# Fitting a nanobody to a DUF2958 domain-containing protein

A surface that mixes charged and hydrophobic groups is an awkward one to cover. Hydrophobic side chains gain from burial, but carboxylates and exposed backbone groups pay for losing water unless they find new partners. The site considered here, on a DUF2958 domain-containing protein from Alphaproteobacteria, posed this problem with an acidic helical stretch, a short strand and loops bearing nonpolar side chains.

Target sequence: MQLVTAEILERLKLNNATKEGDHAPVVKFFTPWANATWLIVDIDKDDEDMMFGLCDLGLGEPELGYVLLSDLEDIRGPDDQHIERDLHFRGEHPISVYAHEARRARRVVAGD

Starting nanobody, 112 residues: EVQLVESGGGLVQAGGSLRLSCVASGITVRITILAWYRQPPGNERDWVATILGRMTYYADSVKGRFTVSRDNAKNTLYLQMNSLEPEDTATYYCWDMVNDIWGQGTLVTVSS

Structure prediction before any mutation:
């Protein structure tokens, strides 16, 4: 599946234009075969590969940071599985709220 | 079959440097998520560093001293360890987080 659609890209760029703001995440990615989760807030306006968000690699250390879109698109799980976009995710809180809750829980809690 | 083989461990004086290698077979290192863990004597395995694509992530205890890198042509993961301290003494393991495969480990001993 396409991780970043044209609509998602535009929302991510708008958040990047006001980088100092505490934006809600636009999109959630996850590994269907494991426990990794990314809540993506923005993408660089000059580098559409450079994403910023809450990164949880399933190691108990969720952290705000950068991840590259093309790198996520390249990752392969067992049986040639791919990282997927959560089609039901809605960013209902600023990213700071998700990050605080994730640090306490030691994993991303995305209102599932 | 996926295999990971660590090498480069040994005895080193405090303040010294060492480079560990993890050679992968049966998997392409570019399309997986690789990590270094270490197990100090008599303790549990502790996370050290992770590489996902071109992004690297580090435990606080090693930030600024350790560098993880990958050579896709050699299908090899590296851990460059600088400014070593006796607390860095451990068996170091590489881990393929996607396939849940561990190497056999390489022992690093840092003497004071």
């Amino acid at each position: 599946m396409q991780l970043v659609t044209a609509e998602i890209l535009e929302r991510l760029k708008l958040n990047n234009a006001t980088k100092e703001g505490d934006h809600a995440p636009v999109v959630k990615f996850f590994t269907p075969w494991a426990n990794a989760t990314w809540l993506i807030v923005d993408i660089d306006k000059d580098d559409e590969d450079m994403m910023f968000g809450l990164c949880d690699l399933g190691l108990g250390e969720p952290e705000l940071g950068y991840v590259l879109l093309s790198d996520l698109e390249d990752i392969r799980g067992p049986d040639d599985q791919h990282i997927e976009r959560d089609l039901h995710f809605r960013g209902e809180h600023p990213i700071s709220v998700y990050a605080h809750e994730a640090r306490r829980a030691r994993r991303v809690v995305a209102g599932d | 079959e996926v295999q990971l083989v660590e090498s480069g461990g040994g005895l080193v004086q405090a303040g010294g440097s060492l480079r560990l290698s993890c050679v992968a077979s049966g998997i392409t290192v570019r399309i997986t998520i690789l990590a270094w863990y270490r197990q100090p004597p008599g303790n549990e395995r502790d996370w050290v560093a992770t590489i996902l694509g071109r992004m690297t992530y580090y435990a606080d205890s090693v930030k600024g001293r350790f560098t993880v890198s990958r050579d896709n042509a050699k299908n090899t993961l590296y851990l460059q360890m600088n400014s070593l301290e006796p607390e860095d003494t451990a068996t170091y393991y590489c881990w393929d987080m996607v396939n849940d495969i561990w190497g056999q480990g390489t022992l690093v001993t840092v003497s004071s």

All structures were computed, and every verdict on binding came from a predicted rating of the interface, not from measurement. Residues are numbered sequentially along each chain, without an antibody numbering scheme. A script chose the replacements, and each design was built on and compared with the reference, the best design up to that point. The starting nanobody, which had no reliable modelled position on the target, was the first reference.

## The CDR2 and CDR3 loops

The first design, L52S/R54K in CDR2, ranked lower than the reference. It exchanged a hydrophobic leucine for a small polar serine and kept a positive charge at position 54. Neither version could be placed confidently on the target, so contacts offered no explanation.

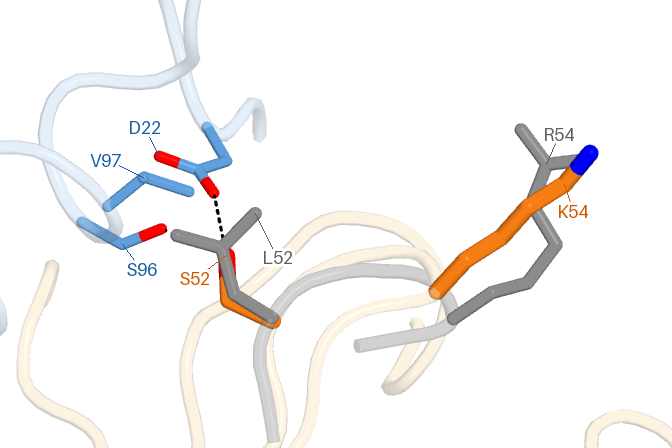
L52S/R54K near target residues Asp22, Ser96 and Val97, with the old binder laid onto the new pose; in the close-ups, old side chains are gray, new ones orange and target residues blue. These views use one predicted model apiece and draw its polar contacts as dashes; the text counts only contacts that most of the models share.

G53L/R54V/V98I was also a poorer predicted binder. It made CDR2 more hydrophobic, removed a charge and slightly enlarged a nonpolar side chain in CDR3. The binding position remained uncertain, and the effects of the replacements could not be separated.

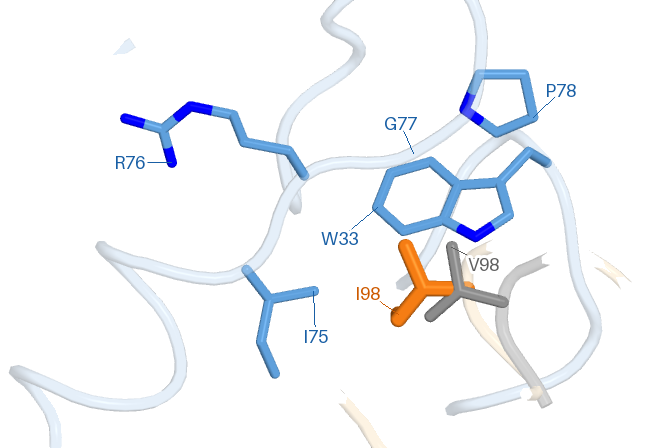
V98I with target residues Trp33, Ile75, Arg76, Gly77 and Pro78.

V98N alone ranked far higher, and the nanobody now had a defined pose. Its Asn98 lay against the target's Trp33 and formed a hydrogen bond to the backbone of the target's Arg76. Valine can offer only nonpolar contact, whereas an asparagine amide can both rest on an aromatic ring and pair with a peptide group. That combination probably helped fix CDR3 in place. This design became the reference.

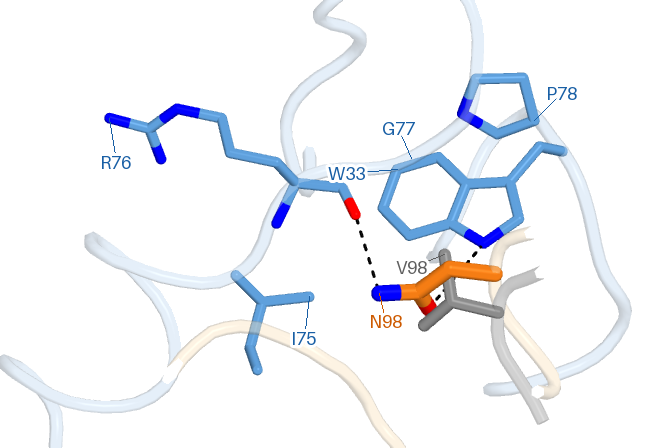
V98N with target residues Trp33, Ile75, Arg76, Gly77 and Pro78.

## CDR1 and the target's Ile75

With T32W, the nanobody was expected to be a much weaker binder. Its Thr32 had only grazed the target's Ile75, and with tryptophan there the pose was no longer reliable. So light a contact could hardly explain the loss. The large indole may instead have disturbed the shape of CDR1 or its approach to the target.

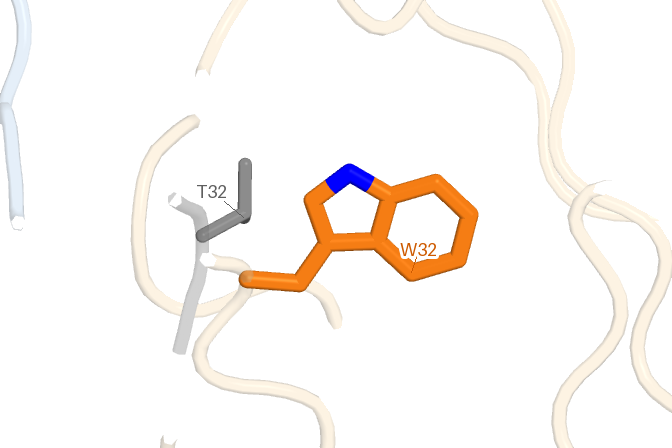
T32W, with no target residue close enough to be drawn.

The neighboring replacement, I33F, ranked lower. The binder's Ile33 had rested on the target's Ile75, while the phenylalanine met the target's Ala36 and Trp38 instead. The binder's Leu52 also lost its contact with the target's Leu72. The ring had found hydrophobic partners, but apparently at the expense of a better fit made by the smaller, branched side chain.

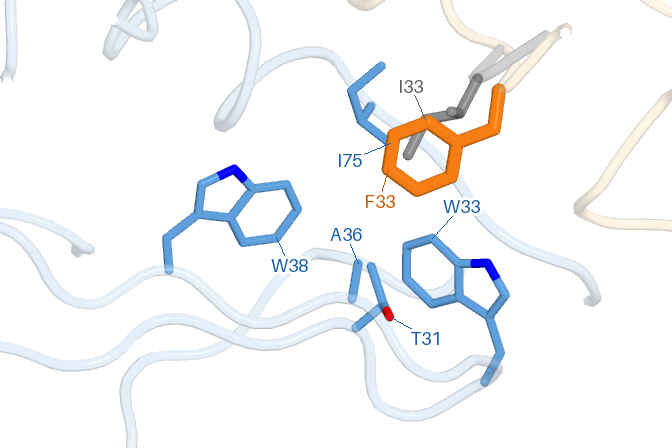
I33F with target residues Thr31, Trp33, Ala36, Trp38 and Ile75.

## The acidic helix and the neighboring loops

Reversing a charge in CDR2 with R54E gave a far poorer predicted binder. The binder's Arg54 had formed salt bridges with the target's Asp49 and Asp71 and a hydrogen bond with its Ser70. Glutamate lost these, although it still lay against the target's Leu68 and kept the hydrogen bond from its own backbone to Asp71. Since those contacts survived, the likely cause was the charged tip, which now brought a carboxylate to an already acidic patch.

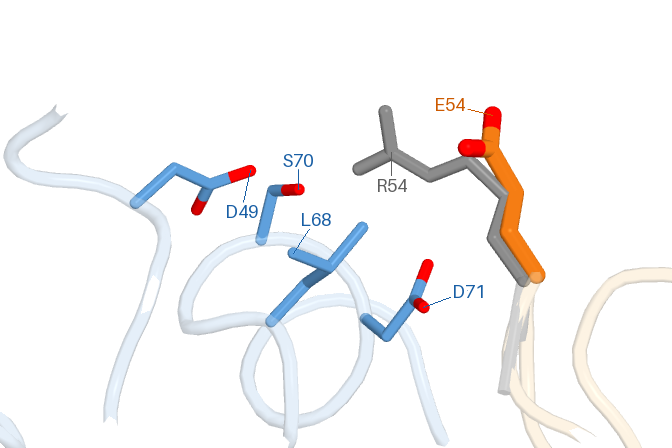
R54E with target residues Asp49, Leu68, Ser70 and Asp71.

R30E/L52Y/R54E ranked far lower as well, and could not be placed with confidence. Besides repeating the reversal at position 54, it put glutamate where the binder's Arg30 had paired with the target's Asp74. It also put a bulky tyrosine where Leu52 had nestled against the target's Trp38 and Leu72. R54E had been costly by itself, so the result said little about its companions.

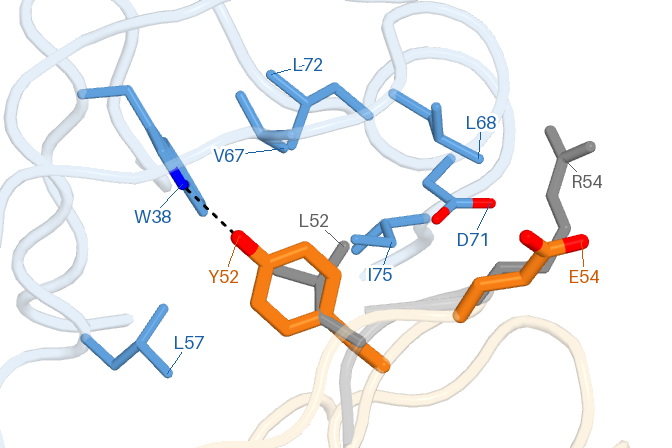
L52Y/R54E with target residues Trp38, Leu57, Val67, Leu68, Asp71, Leu72 and Ile75.

In CDR3, M97F/N98V was expected to be a much weaker binder. The binder's Met97 had made only glancing contact with the target's Trp33 and Leu57, while restoring valine removed the amide that bonded to the backbone of the target's Arg76. The pose became uncertain again, as in every earlier design without Asn98. The reversion was therefore a plausible cause, and phenylalanine could not be judged separately.

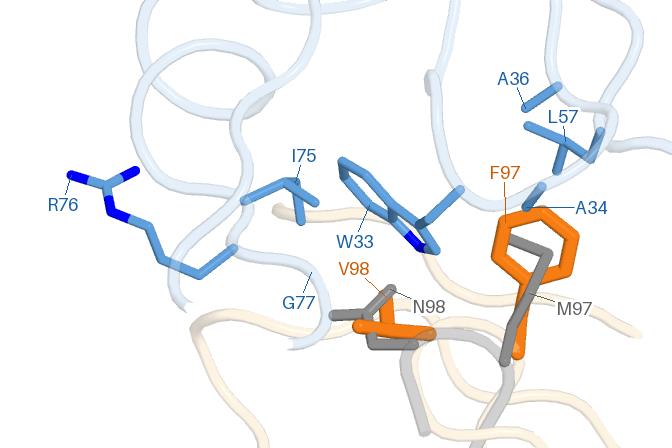
M97F/N98V with target residues Trp33, Ala34, Ala36, Leu57, Ile75, Arg76 and Gly77.

G53P/M97Y proved a far better predicted binder. Where the binder's Gly53 had just brushed the target's Asp71, proline sat against both Asp71 and Ile75, and its ring may also have stiffened CDR2. In place of the loosely engaged methionine, Tyr97 fitted against the target's Ala34, Leu57 and Leu59 and made hydrogen bonds to the backbone of Ala36 and Leu57. Tyrosine seemed well suited to these loops, with a ring for their nonpolar side chains and a hydroxyl for their peptide groups.

The surrounding interface shifted too. The binder's Leu52 gained contact with the target's Asp71, and Arg54 engaged the target's Ser70 more closely, including its backbone. Meanwhile, the binder's Arg30 and Ile31 let go of the target's Asp74, and its Trp47 left the target's Leu59. Neither replacement was tried alone, so the gain belonged to the pair, and both were carried into the new reference.

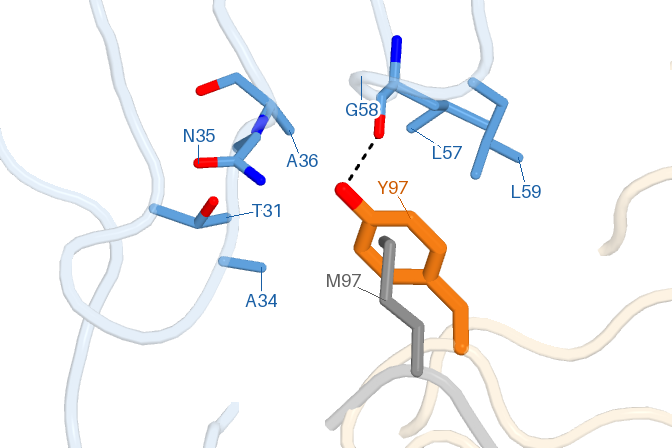
M97Y with target residues Thr31, Ala34, Asn35, Ala36, Leu57, Gly58 and Leu59.

## CDR1 and CDR2 along Ser70 to Arg76 of the target

I31T/L52K/R54Y ranked far below this reference and had no dependable pose. The binder's Ile31 had lain against the target's Arg76, with a hydrogen bond between their backbones. Leu52 had covered the target's Asp71 and Ile75, and Arg54 had by now formed salt bridges with Asp71 and Asp74. Putting a charge beside Ile75 while removing one from the aspartates plausibly mismatched both spots, though no single replacement could be blamed.

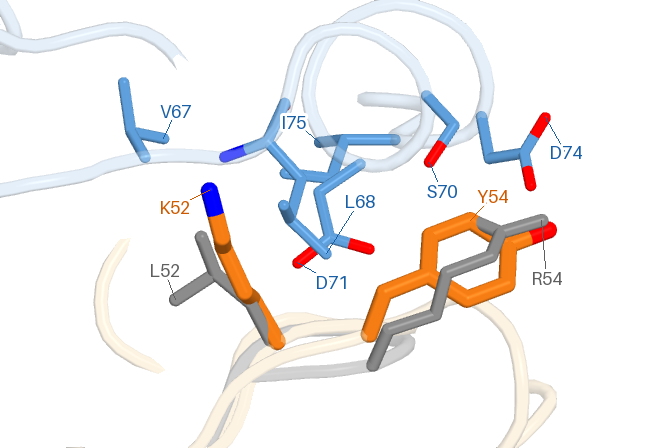
L52K/R54Y with target residues Val67, Leu68, Ser70, Asp71, Asp74 and Ile75, the variant laid onto the earlier design's pose.

The single replacement R54H gave a much poorer predicted binder, again without a reliable pose. Histidine is shorter than arginine and mostly uncharged at neutral pH. It probably could not match a side chain that ran along the target's Leu68, hydrogen-bonded with Ser70 and reached the carboxylates of Asp71 and Asp74.

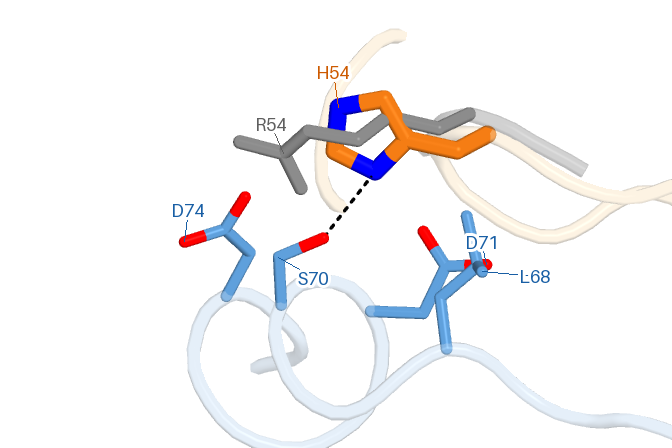
R54H with target residues Leu68, Ser70, Asp71 and Asp74.

For L52R/P53A/R54L, the expectation was a far weaker binder, and its placement was uncertain. The design replaced the leucine and proline that had covered the target's Asp71 and Ile75, and it removed the arginine behind the salt bridges. CDR2 kept its net charge, which suggested that a positive charge somewhere in the loop was not enough, although the smaller side chain at position 53 may also have contributed.

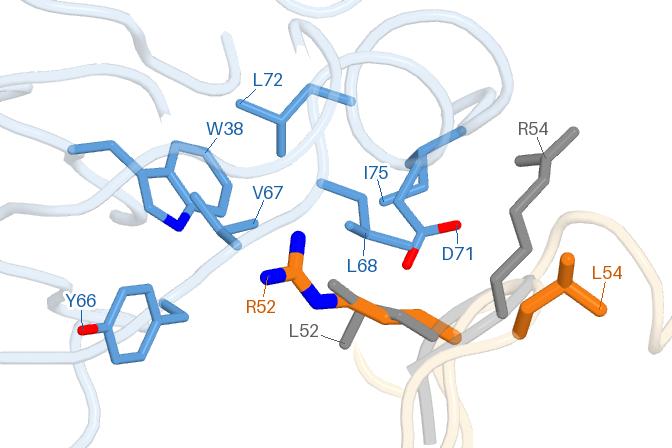
L52R/R54L with target residues Trp38, Tyr66, Val67, Leu68, Asp71, Leu72 and Ile75, the variant laid onto the earlier design's pose.

I31R/P53G/Y97L ranked lower. The binder's Arg31 kept the backbone hydrogen bond to the target's Arg76 and added a salt bridge to Asp74, but it also brought its positive charge close to that of Arg76. Gly53 once more only skimmed the target's Asp71. Leu97 made faint contact with the target's Ala34, Leu57 and Leu59, without the tyrosine's hydrogen bonds.

Elsewhere, the binder's Arg30 regained the target's Asp74, and Trp47 met the target's Leu59 and Glu61. However, Leu52 lost its contact with the target's Asp71, and Arg54 loosened its hold on Ser70. The added salt bridges apparently did not make up for the looser fit and the close like charges.

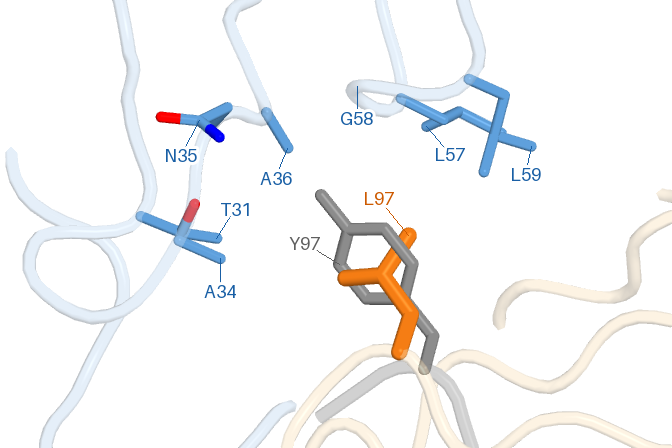
Y97L with target residues Thr31, Ala34, Asn35, Ala36, Leu57, Gly58 and Leu59.

P53H was a far poorer predicted binder. The compact proline had fitted against the target's Asp71 and Ile75, and histidine left the pose in doubt. Glycine had allowed a defined pose here, so the loss of proline's rigidity seemed an incomplete explanation. The larger, polar ring may have been hard to accommodate beside the helix.

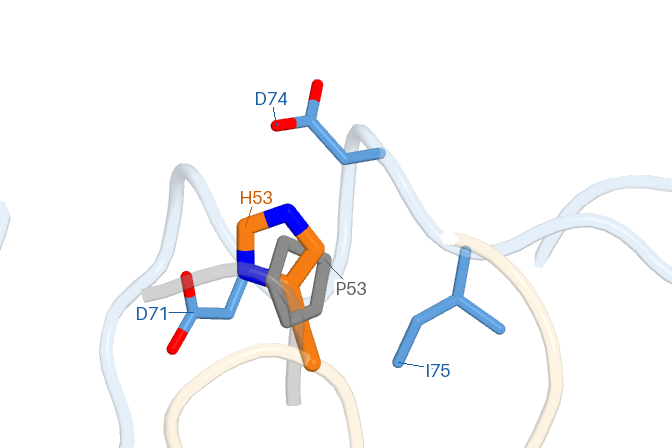
P53H with target residues Asp71, Asp74 and Ile75.

R54E, now made on the reference containing Pro53 and Tyr97, ranked lower again. Glutamate kept the contact with the target's Leu68 and the backbone hydrogen bond to Asp71, but gave up the interactions with Ser70 and the salt bridges to Asp71 and Asp74. The binder's Arg30 picked up a salt bridge to Asp74. This, or the firmer contacts elsewhere, may explain why the penalty was milder than before.

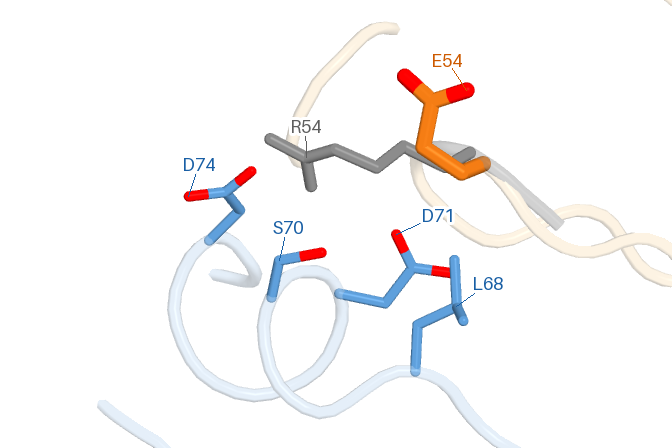
R54E with target residues Leu68, Ser70, Asp71 and Asp74.

T28P/I31T/D100N was expected to be a stronger binder. Like the isoleucine before it, the binder's Thr31 lay against the target's Arg76 and kept the hydrogen bond between their backbones, and it also touched Asp74. A small polar side chain may suit this charged edge. Binder positions 28 and 100 made no lasting target contact before or after, so any effect there was presumably indirect, perhaps from a stiffer CDR1 or from one less negative charge facing an acidic protein. The gain could not be divided among the replacements, and all were kept.

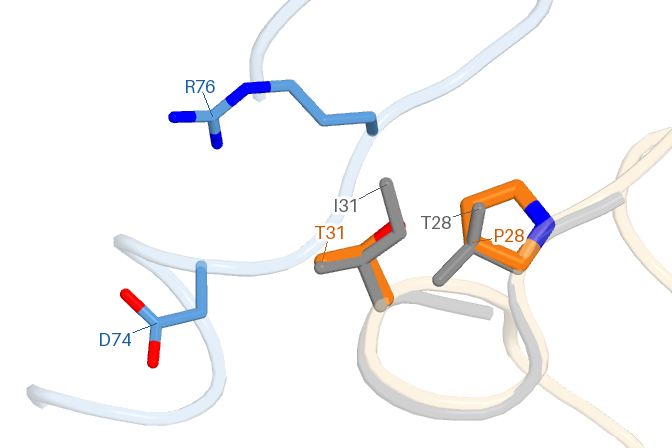
T28P/I31T with target residues Asp74 and Arg76.

## The interface as a whole

That last design, carrying T28P/I31T/G53P/M97Y/V98N/D100N, was the best overall. It ranked far higher than the starting nanobody and had a confidently predicted interface.

Final sequence: EVQLVESGGGLVQAGGSLRLSCVASGIPVRTTILAWYRQPPGNERDWVATILPRMTYYADSVKGRFTVSRDNAKNTLYLQMNSLEPEDTATYYCWDYNNNIWGQGTLVTVSS

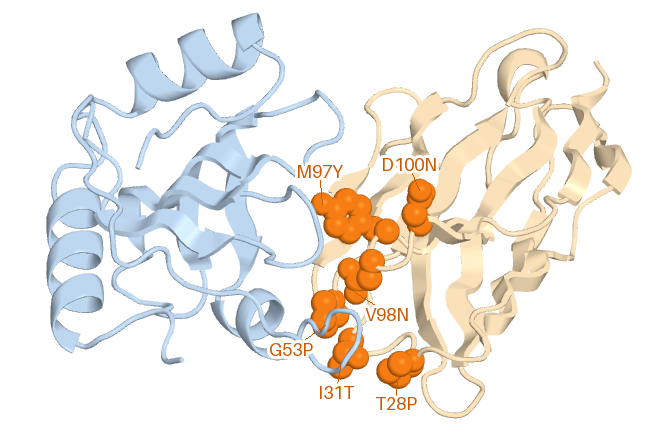
The whole final complex, with the target pale blue, the binder pale orange and the side chains that differ from the start as orange spheres.

The predictions favored a nanobody anchored by both CDR2 and CDR3. In CDR2, they favored arginine at position 54, whose length and charge served the target's Ser70, Asp71 and Asp74. Beside it, the compact nonpolar side chains of Leu52 and Pro53, together with Ile33 of CDR1, covered the target's Ile75. In CDR3, they favored side chains that combine packing with hydrogen bonding: asparagine at position 98 for the target's Trp33 and Arg76 backbone, and tyrosine at position 97 for the loops around the target's Ala34 and Leu57. The evidence was most direct for Ile33, Pro53, Arg54 and Asn98, each examined through a single replacement.

The binder's Thr31 held the target's Arg76 through a backbone bond that isoleucine and arginine had also made. The binder's Met55 and Tyr57 met the target strand from Tyr66 to Leu68, and Trp95 rested on the target's Leu59, but these positions were never varied.

The predictions disfavored bulky rings at binder positions 32, 33 and 53, an acidic or shorter side chain at 54, and a purely hydrophobic one at 98. Overall, they favored nonpolar surface fitted closely around Ile75, with well-placed partners for the target's carboxylates and exposed backbone.